Mutating a nanobody against a bacterial glutamate decarboxylase

A leucine just ahead of a run of glycines stood out at this site, a large nonpolar side chain on an otherwise spare loop. It belonged to the target, a glutamate decarboxylase from a Bacillota bacterium, possibly represented here by a single domain.

Target sequence: MWKVIYIAPSIHVAKRLKELLTAEGLLVTERALGGGETVSHGPIELLVPKSEAAEAHEILNRMLCSQAMGVRPRG

Starting nanobody: QVQLQESGGGLVQPGGSLRLSCAASGRSISDDYASWFRQAPGKEREFVAVANWGFGIIFYADSVQGRFTVSRDDAKNTVYLQMNSLKPEDTAVYYCAILDIRDDSDDHYYWGQGTQVTVSA

Structure prediction before any mutation:
């Protein structure tokens, strides 16, 4: 079972995050937001197996929160 | 689970503004992705906007960038879509969607019923 763990604004950002998560040992796949096929202009869902979702969220929070916490707070 | 109630649609002239609301009940949606889609007659549903304020992520379809703004009121558990400088091409049924990304839930979207926006002279 696959879970969406993040929505990237573009394919470029999605590929970057997929590379980082894969380097952490996660199995990651991509899908157009909402299940449709709008590959060139739409946001991209990142998915992992359900068993990896908790770890994926921790890693993502660390990566994105580090940008906010190390430079500025989240939100 | 989560129920979504959209409101704020209507008939407006080109150049006008509307604010759509998506009120959620059942649980807080502050950690979820909130998104807006729209569907015009005879067309496929298209992405309009998506936000996750926890990640600091807010982005828009190219066709609405600079004219539409998503925002929220956590106390009211409500997400908004402010639509400015409306064009006839914006005519569609607008749908609010919440993507539940929690570890212990099924991966699926919750959808509102849709609210009609009509932009015509």
């Amino acid at each position: 079972m696959w879970k969406v763990i993040y929505i990237a604004p573009s394919i470029h950002v999605a590929k970057r995050l997929k590379e980082l998560l894969t380097a952490e040992g996660l199995l990651v796949t991509e899908r157009a937001l909402g299940g449709g096929e709008t590959v060139s202009h739409g946001p991209i869902e990142l998915l992992v197996p359900k068993s990896e979702a908790a770890e994926a969220h921790e890693i993502l929070n660390r990566m994105l929160c580090s940008q906010a916490m190390g430079v500025r707070p989240r939100g | 689970q989560v129920q979504l109630q959209e409101s704020g649609g209507g008939l407006v002239q080109p150049g006008g503004s509307l604010r759509l609301s998506c009120a959620a009940s059942g649980r807080s949606i502050s950690d979820d992705y909130a998104s807006w889609f729209r569907q015009a007659p005879g067309k496929e549903r298209e992405f309009v906007a998506v936000a996750n304020w926890g990640f600091g992520i807010i982005f828009y379809a190219d066709s609405v960038q600079g004219r539409f703004t998503v925002s929220r009121d956590d106390a009211k558990n409500t997400v908004y879509l402010q639509m400015n400088s409306l064009k006839p091409e914006d005519t569609a049924v607008y749908y609010c969607a919440i993507l539940d990304i929690r570890d212990d839930s099924d991966d699926h979207y919750y959808w509102g019923q849709g609210t009609q926006v009509t932009v015509s002279a």

Every complex was modelled, and every binding outcome was predicted from those models rather than measured. Numbering ran sequentially along each chain, without an antibody scheme.

In the starting model, binder F37, F47 and V50 gathered around that leucine, target L33, while the CDR3 loop ran along target K3 and V4. Each mutant was built on the working design, the best so far, and compared with it. Mutations were always in the binder, and the residues they touched were always the target's.

Mutant 1 combined G54→N in CDR2, where glycine had no steady contact, with D103→I in CDR3, where aspartate grazed target K3 and K50. The pair was predicted to be harmless but no better, so the starting design stayed. N54 remained out of contact, and I103 packed against target A54 and H57, apparently to little benefit.

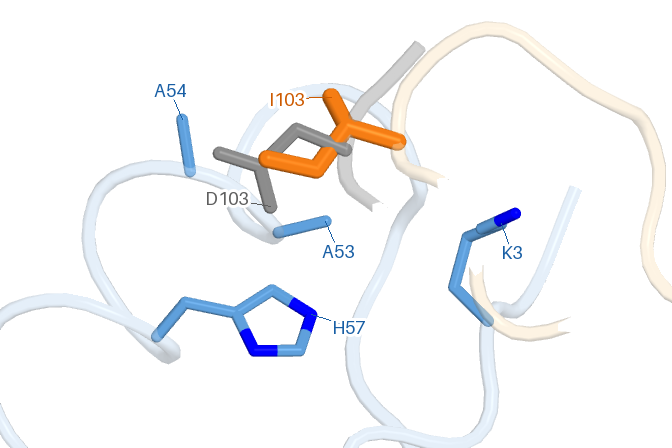
D103→I near target K3, A54 and H57, with the old side chain gray, the new one orange and target residues blue. Throughout, dashed lines are the polar contacts of just the one model drawn; the text counts only contacts that most of the models share.

Mutant 2 carried V50→F in CDR2 and Y109→Q in CDR3. Valine had touched target L33, while tyrosine lay against G34 and hydrogen-bonded to its backbone and to E45. The result was a predicted loss, with no reliable pose. Phenylalanine may have crowded the leucine, or glutamine may have lacked the flat face that suits a glycine.

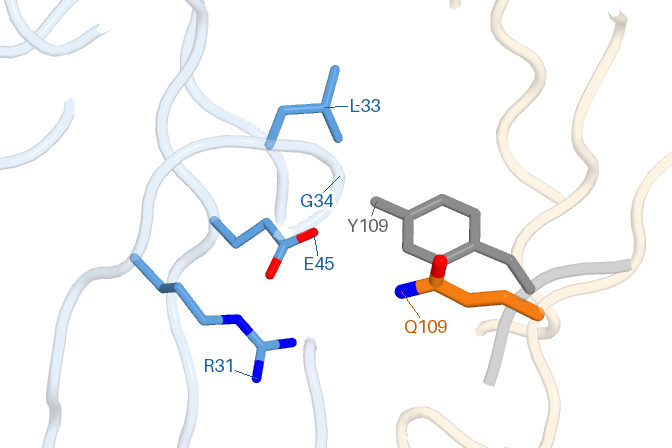
Y109→Q laid onto the earlier pose, with target L33, G34 and E45.

Mutant 3 introduced S35→E in CDR1 and I101→N in CDR3. Serine had no stable partner; isoleucine had packed on target H57 and formed a backbone hydrogen bond with it. The modelled interface improved greatly, and this became the working design. In a shifted pose, N101 hydrogen-bonded to the backbone of target V4, and E35 packed on L33 despite the like charge of nearby E45. Binder Y109 and W111 gained contact with target G35 and G34, respectively, while binder F59 left P43. The new fit may have mattered more than either side chain alone.

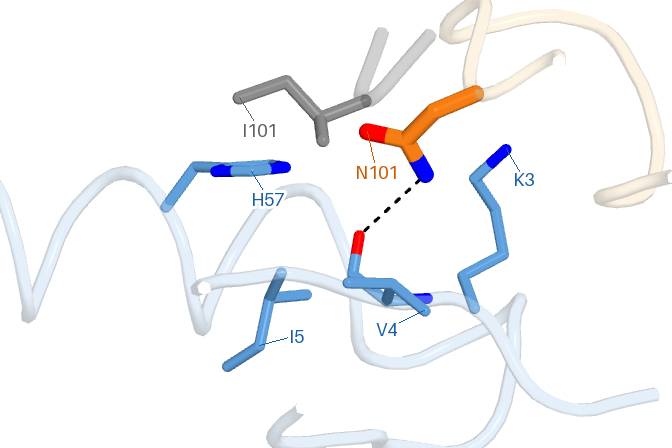
I101→N with target K3, V4 and H57.

Mutant 4 paired I29→V, at a CDR1 position without steady contact, with Y109→E, replacing the ring that now covered target G34, G35 and E45. It was far inferior by the score. V29 stayed clear of the target, but E109 sat near the negative E45 without the tyrosine's hydrogen bonds. The pose moved, and binder W111 lost G34. Lost packing and charge repulsion were the likely causes.

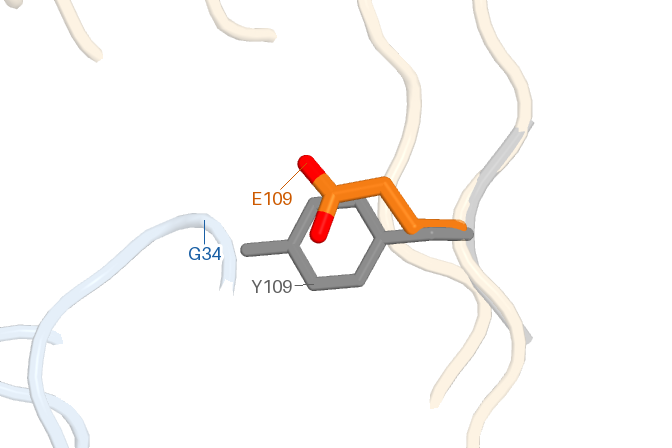
Y109→E beside target G34, with the old binder laid onto the new pose.

Mutant 5 made two conservative mutations, V50→I at the contact with target L33 and D103→E at a glancing contact with K3. They were expected to enhance affinity and were kept. I50 reached target I7 as well as L33, binder F59 regained P43, and E103 still only brushed K3. Isoleucine's extra carbon plausibly filled the nonpolar patch better.

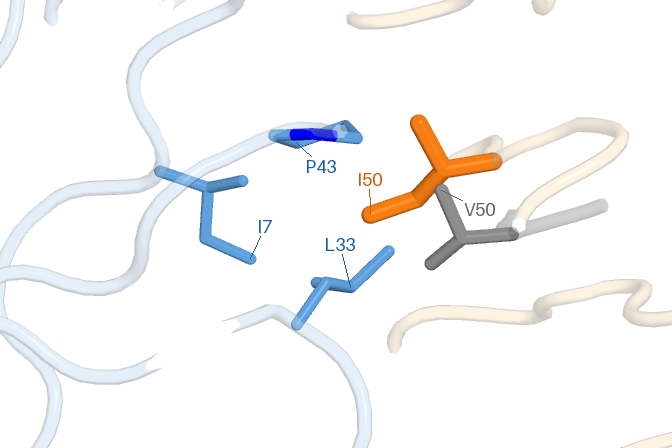
V50→I with target I7, L33 and P43.

Mutant 6 took N101→F and Y109→R, altering the residues bonded to target V4 and to G34 and E45. A large loss was predicted, and the complex had no dependable pose. Arginine could in principle pair with E45, but phenylalanine had no side-chain group to bond with V4.

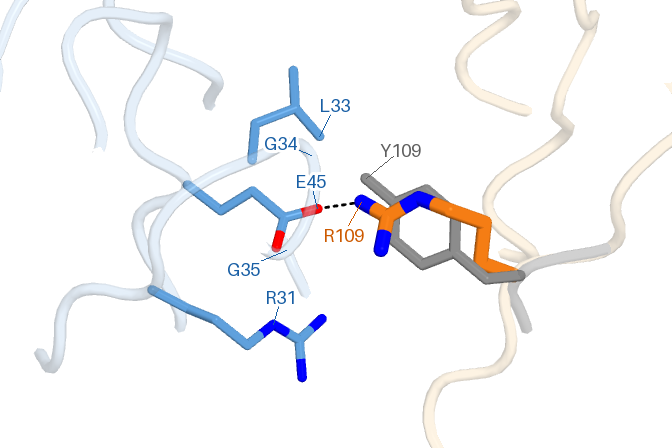
Y109→R with target R31, G34 and E45.

Mutant 7 revisited the same contacts with N101→Y and Y109→S. The modelled interface deteriorated sharply, and the binder's placement was uncertain. Both newcomers offered a hydroxyl, but tyrosine was probably too long to mimic asparagine, and serine too short to mimic tyrosine.

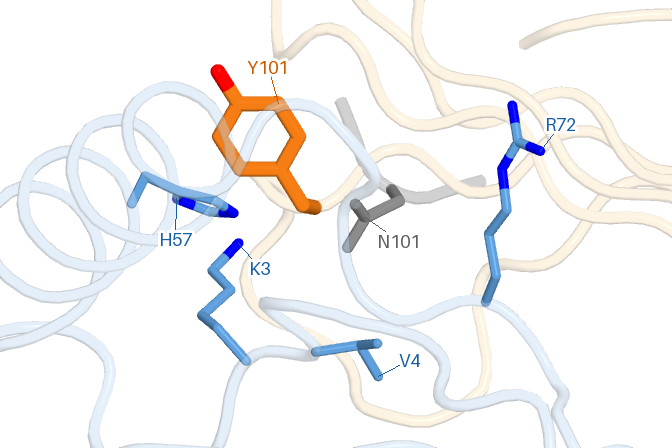
N101→Y with target K3, V4 and R72.

Mutant 8 joined E35→Y, between target L33 and E45, to S105→E in CDR3, where a backbone hydrogen bond held K3. It was predicted to be very harmful. Yet Y35 packed on L33 and hydrogen-bonded to E45, and E105 kept the bond to K3. These contacts did not explain the result.

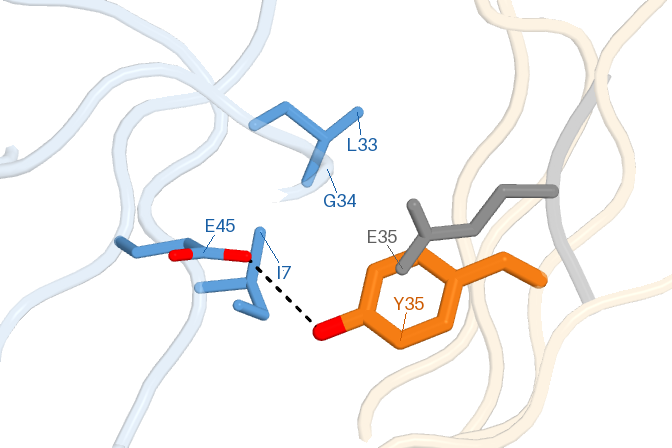
E35→Y with target I7, L33 and E45.

Mutant 9 combined D107→Y and Y109→K in CDR3. The aspartate had formed a salt bridge with target K3 and a hydrogen bond to the V4 backbone, while the tyrosine held the glycine loop and E45. Predicted affinity fell steeply, and no trustworthy pose emerged. Removing anchors on both the strand and the loop was probably too much.

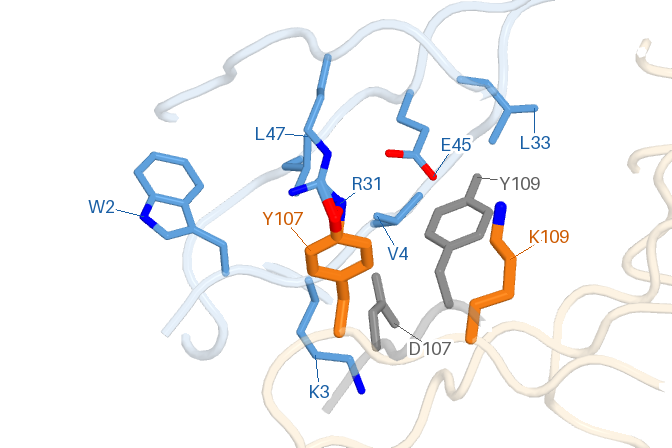
D107→Y and Y109→K with target K3, V4, R31 and E45.

Mutant 10 reversed an earlier mutation with E35→S, beside target L33, and added Y109→E at the contact with G34, G35 and E45. By the score it was much inferior, and it lacked a convincing pose. Removing the acid at 35 did not rescue an acid at 109, suggesting that the ring itself was missed.

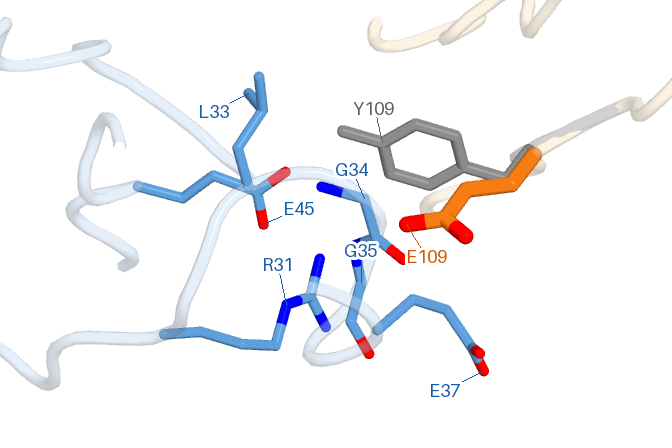
Y109→E laid onto the earlier pose, with target G34, G35 and E45.

Mutant 11 carried I50→H, at the contact with target I7 and L33, and S105→R, at the backbone bond to K3. The pair was expected to reduce affinity markedly. H50 touched I7 but lost L33, although R105 kept its bond and binder N101 added one to K3. A polar ring seemed a poor match for the leucine, and arginine may have been unwelcome near a lysine.

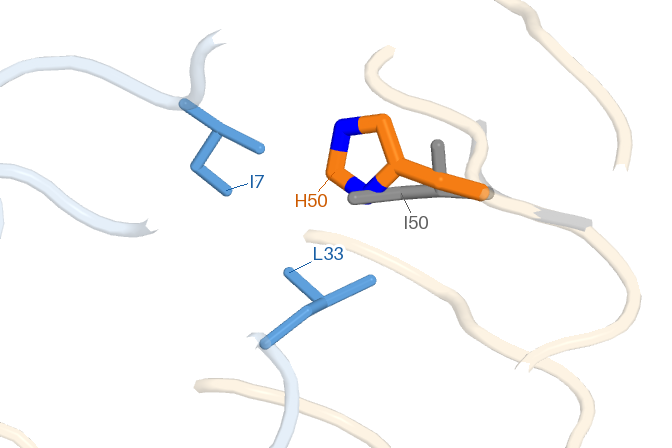
I50→H with target I7 and L33.

Mutant 12 applied E35→V and N101→Y to the residues touching target L33 and V4. The predicted loss was large. V35 scarcely reached L33, and Y101 only skimmed K3 and V4. Binder D106 lost its salt bridge to target K50, and binder D107 switched from K3 to R31. Since Y109 was retained, the damage more likely began with the weakened contacts at 35 or 101.

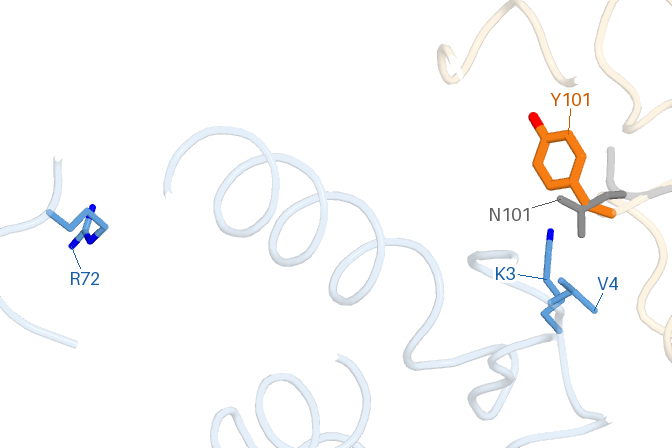
N101→Y with target K3, V4 and R72.

Mutant 13 introduced F55→E in CDR2 and D106→G in CDR3. Phenylalanine had rested on target R72 and P73; aspartate had touched M1 and paired with K50. The modelled interface deteriorated badly. E55 hydrogen-bonded to the backbone of target R74, but G106 made only faint contact with M1 and W2. The bonds from binder N101 to V4 and D107 to K3 also vanished, perhaps because glycine loosened CDR3.

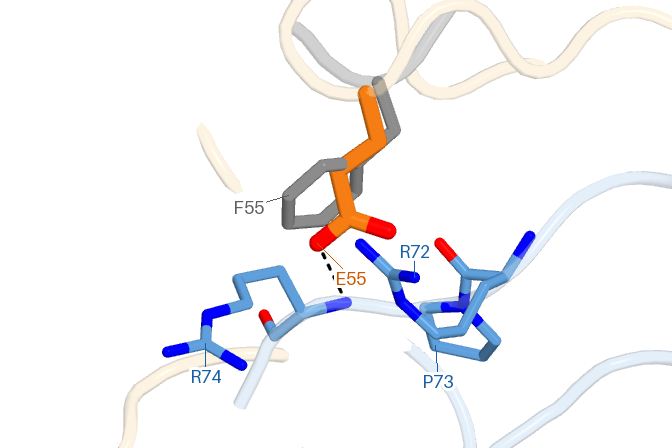
F55→E with target R72, P73 and R74.

Mutant 14 paired F59→M in CDR2, against target P9 and P43, with S105→N, at the backbone bond to K3. A gain was predicted, and both mutations entered the working design. The contact partners stayed the same and left the gain unexplained, though flexible methionine may have fitted the prolines more closely.

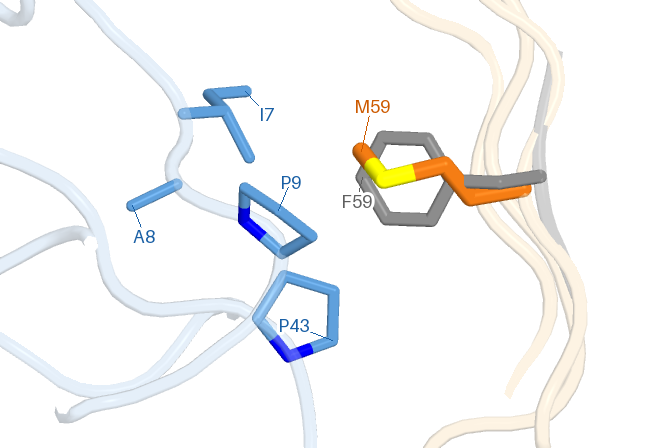
F59→M with target P9 and P43.

Mutant 15 combined G56→I, at a CDR2 position with no lasting contact, and Y109→S, at the contact with target G34, G35 and E45. It was predicted to be strongly harmful, and its pose could not be trusted. Serine presumably left the glycines uncovered, while isoleucine may have strained CDR2.

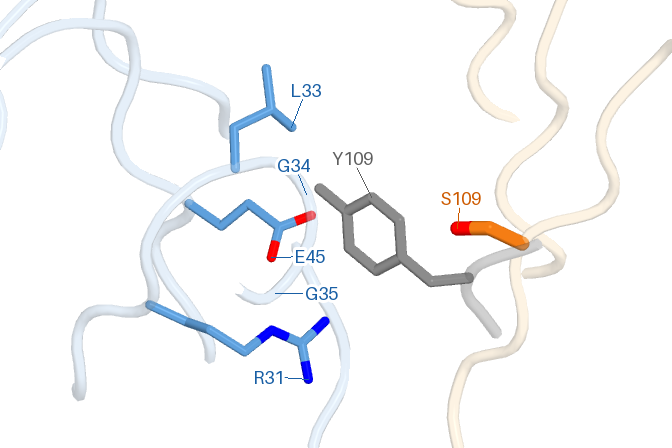
Y109→S with target G34, G35 and E45.

Mutant 16 changed the same noncontacting glycine, G56→T, along with D104→G in CDR3, where aspartate had a backbone hydrogen bond with target K50. It was inferior by the score. T56 found no partner, G104 merely grazed K50, and binder W111 lost target E37. Adding flexibility to CDR3 or removing it from CDR2 could have been responsible.

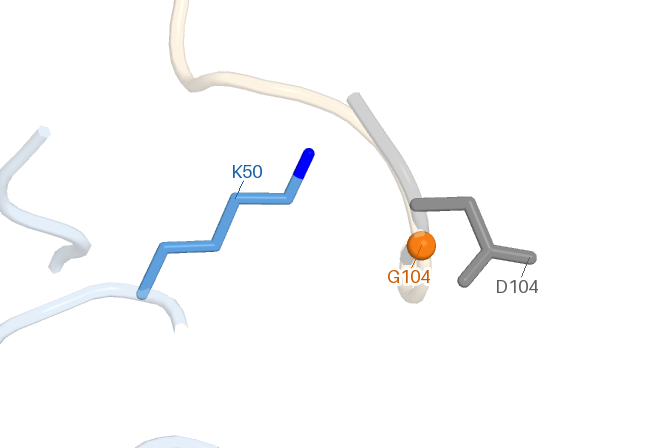
D104→G beside target K50.

Mutant 17 made N52→L in CDR2, where asparagine lightly touched target R74, and L99→Y in CDR3, where leucine packed on V4. Affinity was expected to drop substantially, and modelling gave no credible pose. Tyrosine may have been too bulky beside V4, although the mutation at 52 could also have contributed.

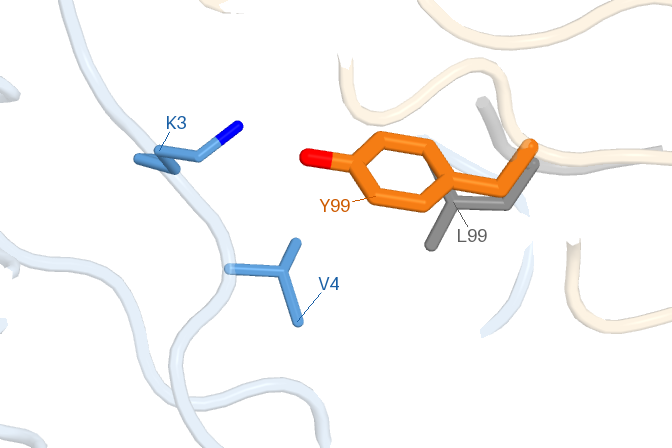
L99→Y laid onto the earlier pose, with target K3 and V4.

Mutant 18 altered CDR3 with R102→Y and E103→D. Arginine had a backbone hydrogen bond with target K3, and glutamate brushed G75. The outcome was a large predicted loss. Y102 kept the bond and D103 gained one with target K50, while binder W111 lost E37. The local contacts offered no clear reason for so steep a fall.

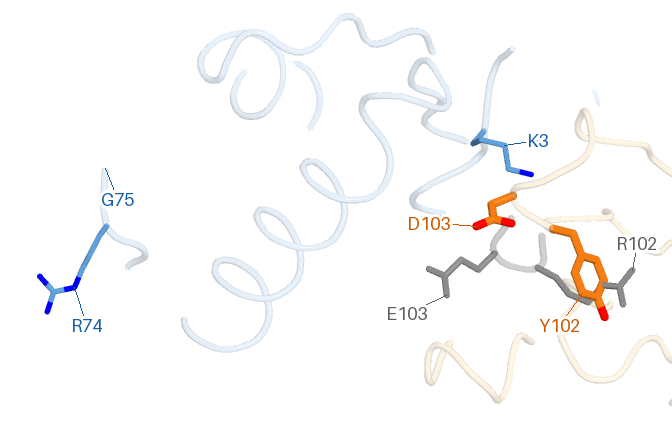
R102→Y and E103→D with target K3, R74 and G75.

The best design overall was mutant 14, carrying S35→E, V50→I, F59→M, I101→N, D103→E and S105→N. It was far superior to the start by the score, and its interface was predicted with confidence.

Final nanobody: QVQLQESGGGLVQPGGSLRLSCAASGRSISDDYAEWFRQAPGKEREFVAIANWGFGIIMYADSVQGRFTVSRDDAKNTVYLQMNSLKPEDTAVYYCAILDNREDNDDHYYWGQGTQVTVSA

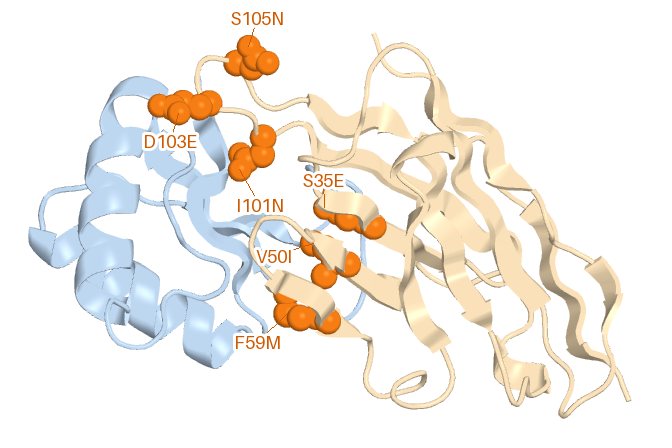
The final complex, with the target pale blue, the binder pale orange and the mutated side chains as orange spheres.

Because mutations came in pairs, the lessons about single positions remained inferences. The predictions favored nonpolar cover for target L33 and I7, supplied by binder Y33, F37, F47 and a medium-sized I50, with M59 against the target prolines. They favored glutamate at binder 35 despite its proximity to target E45. They consistently favored tyrosine at binder 109, lying on the target's glycine loop and bonding to E45.

Along target K3, V4 and K50, the models preferred a CDR3 rich in backbone hydrogen bonds, with leucine at 99, a compact asparagine at 101, neutral asparagine at 105 and aspartates at 106 and 107 facing the lysines. The changes to avoid, by these predictions, were replacing Y109, placing rings at 50, 99, 101 or 102, and swapping CDR3 aspartates for glycine.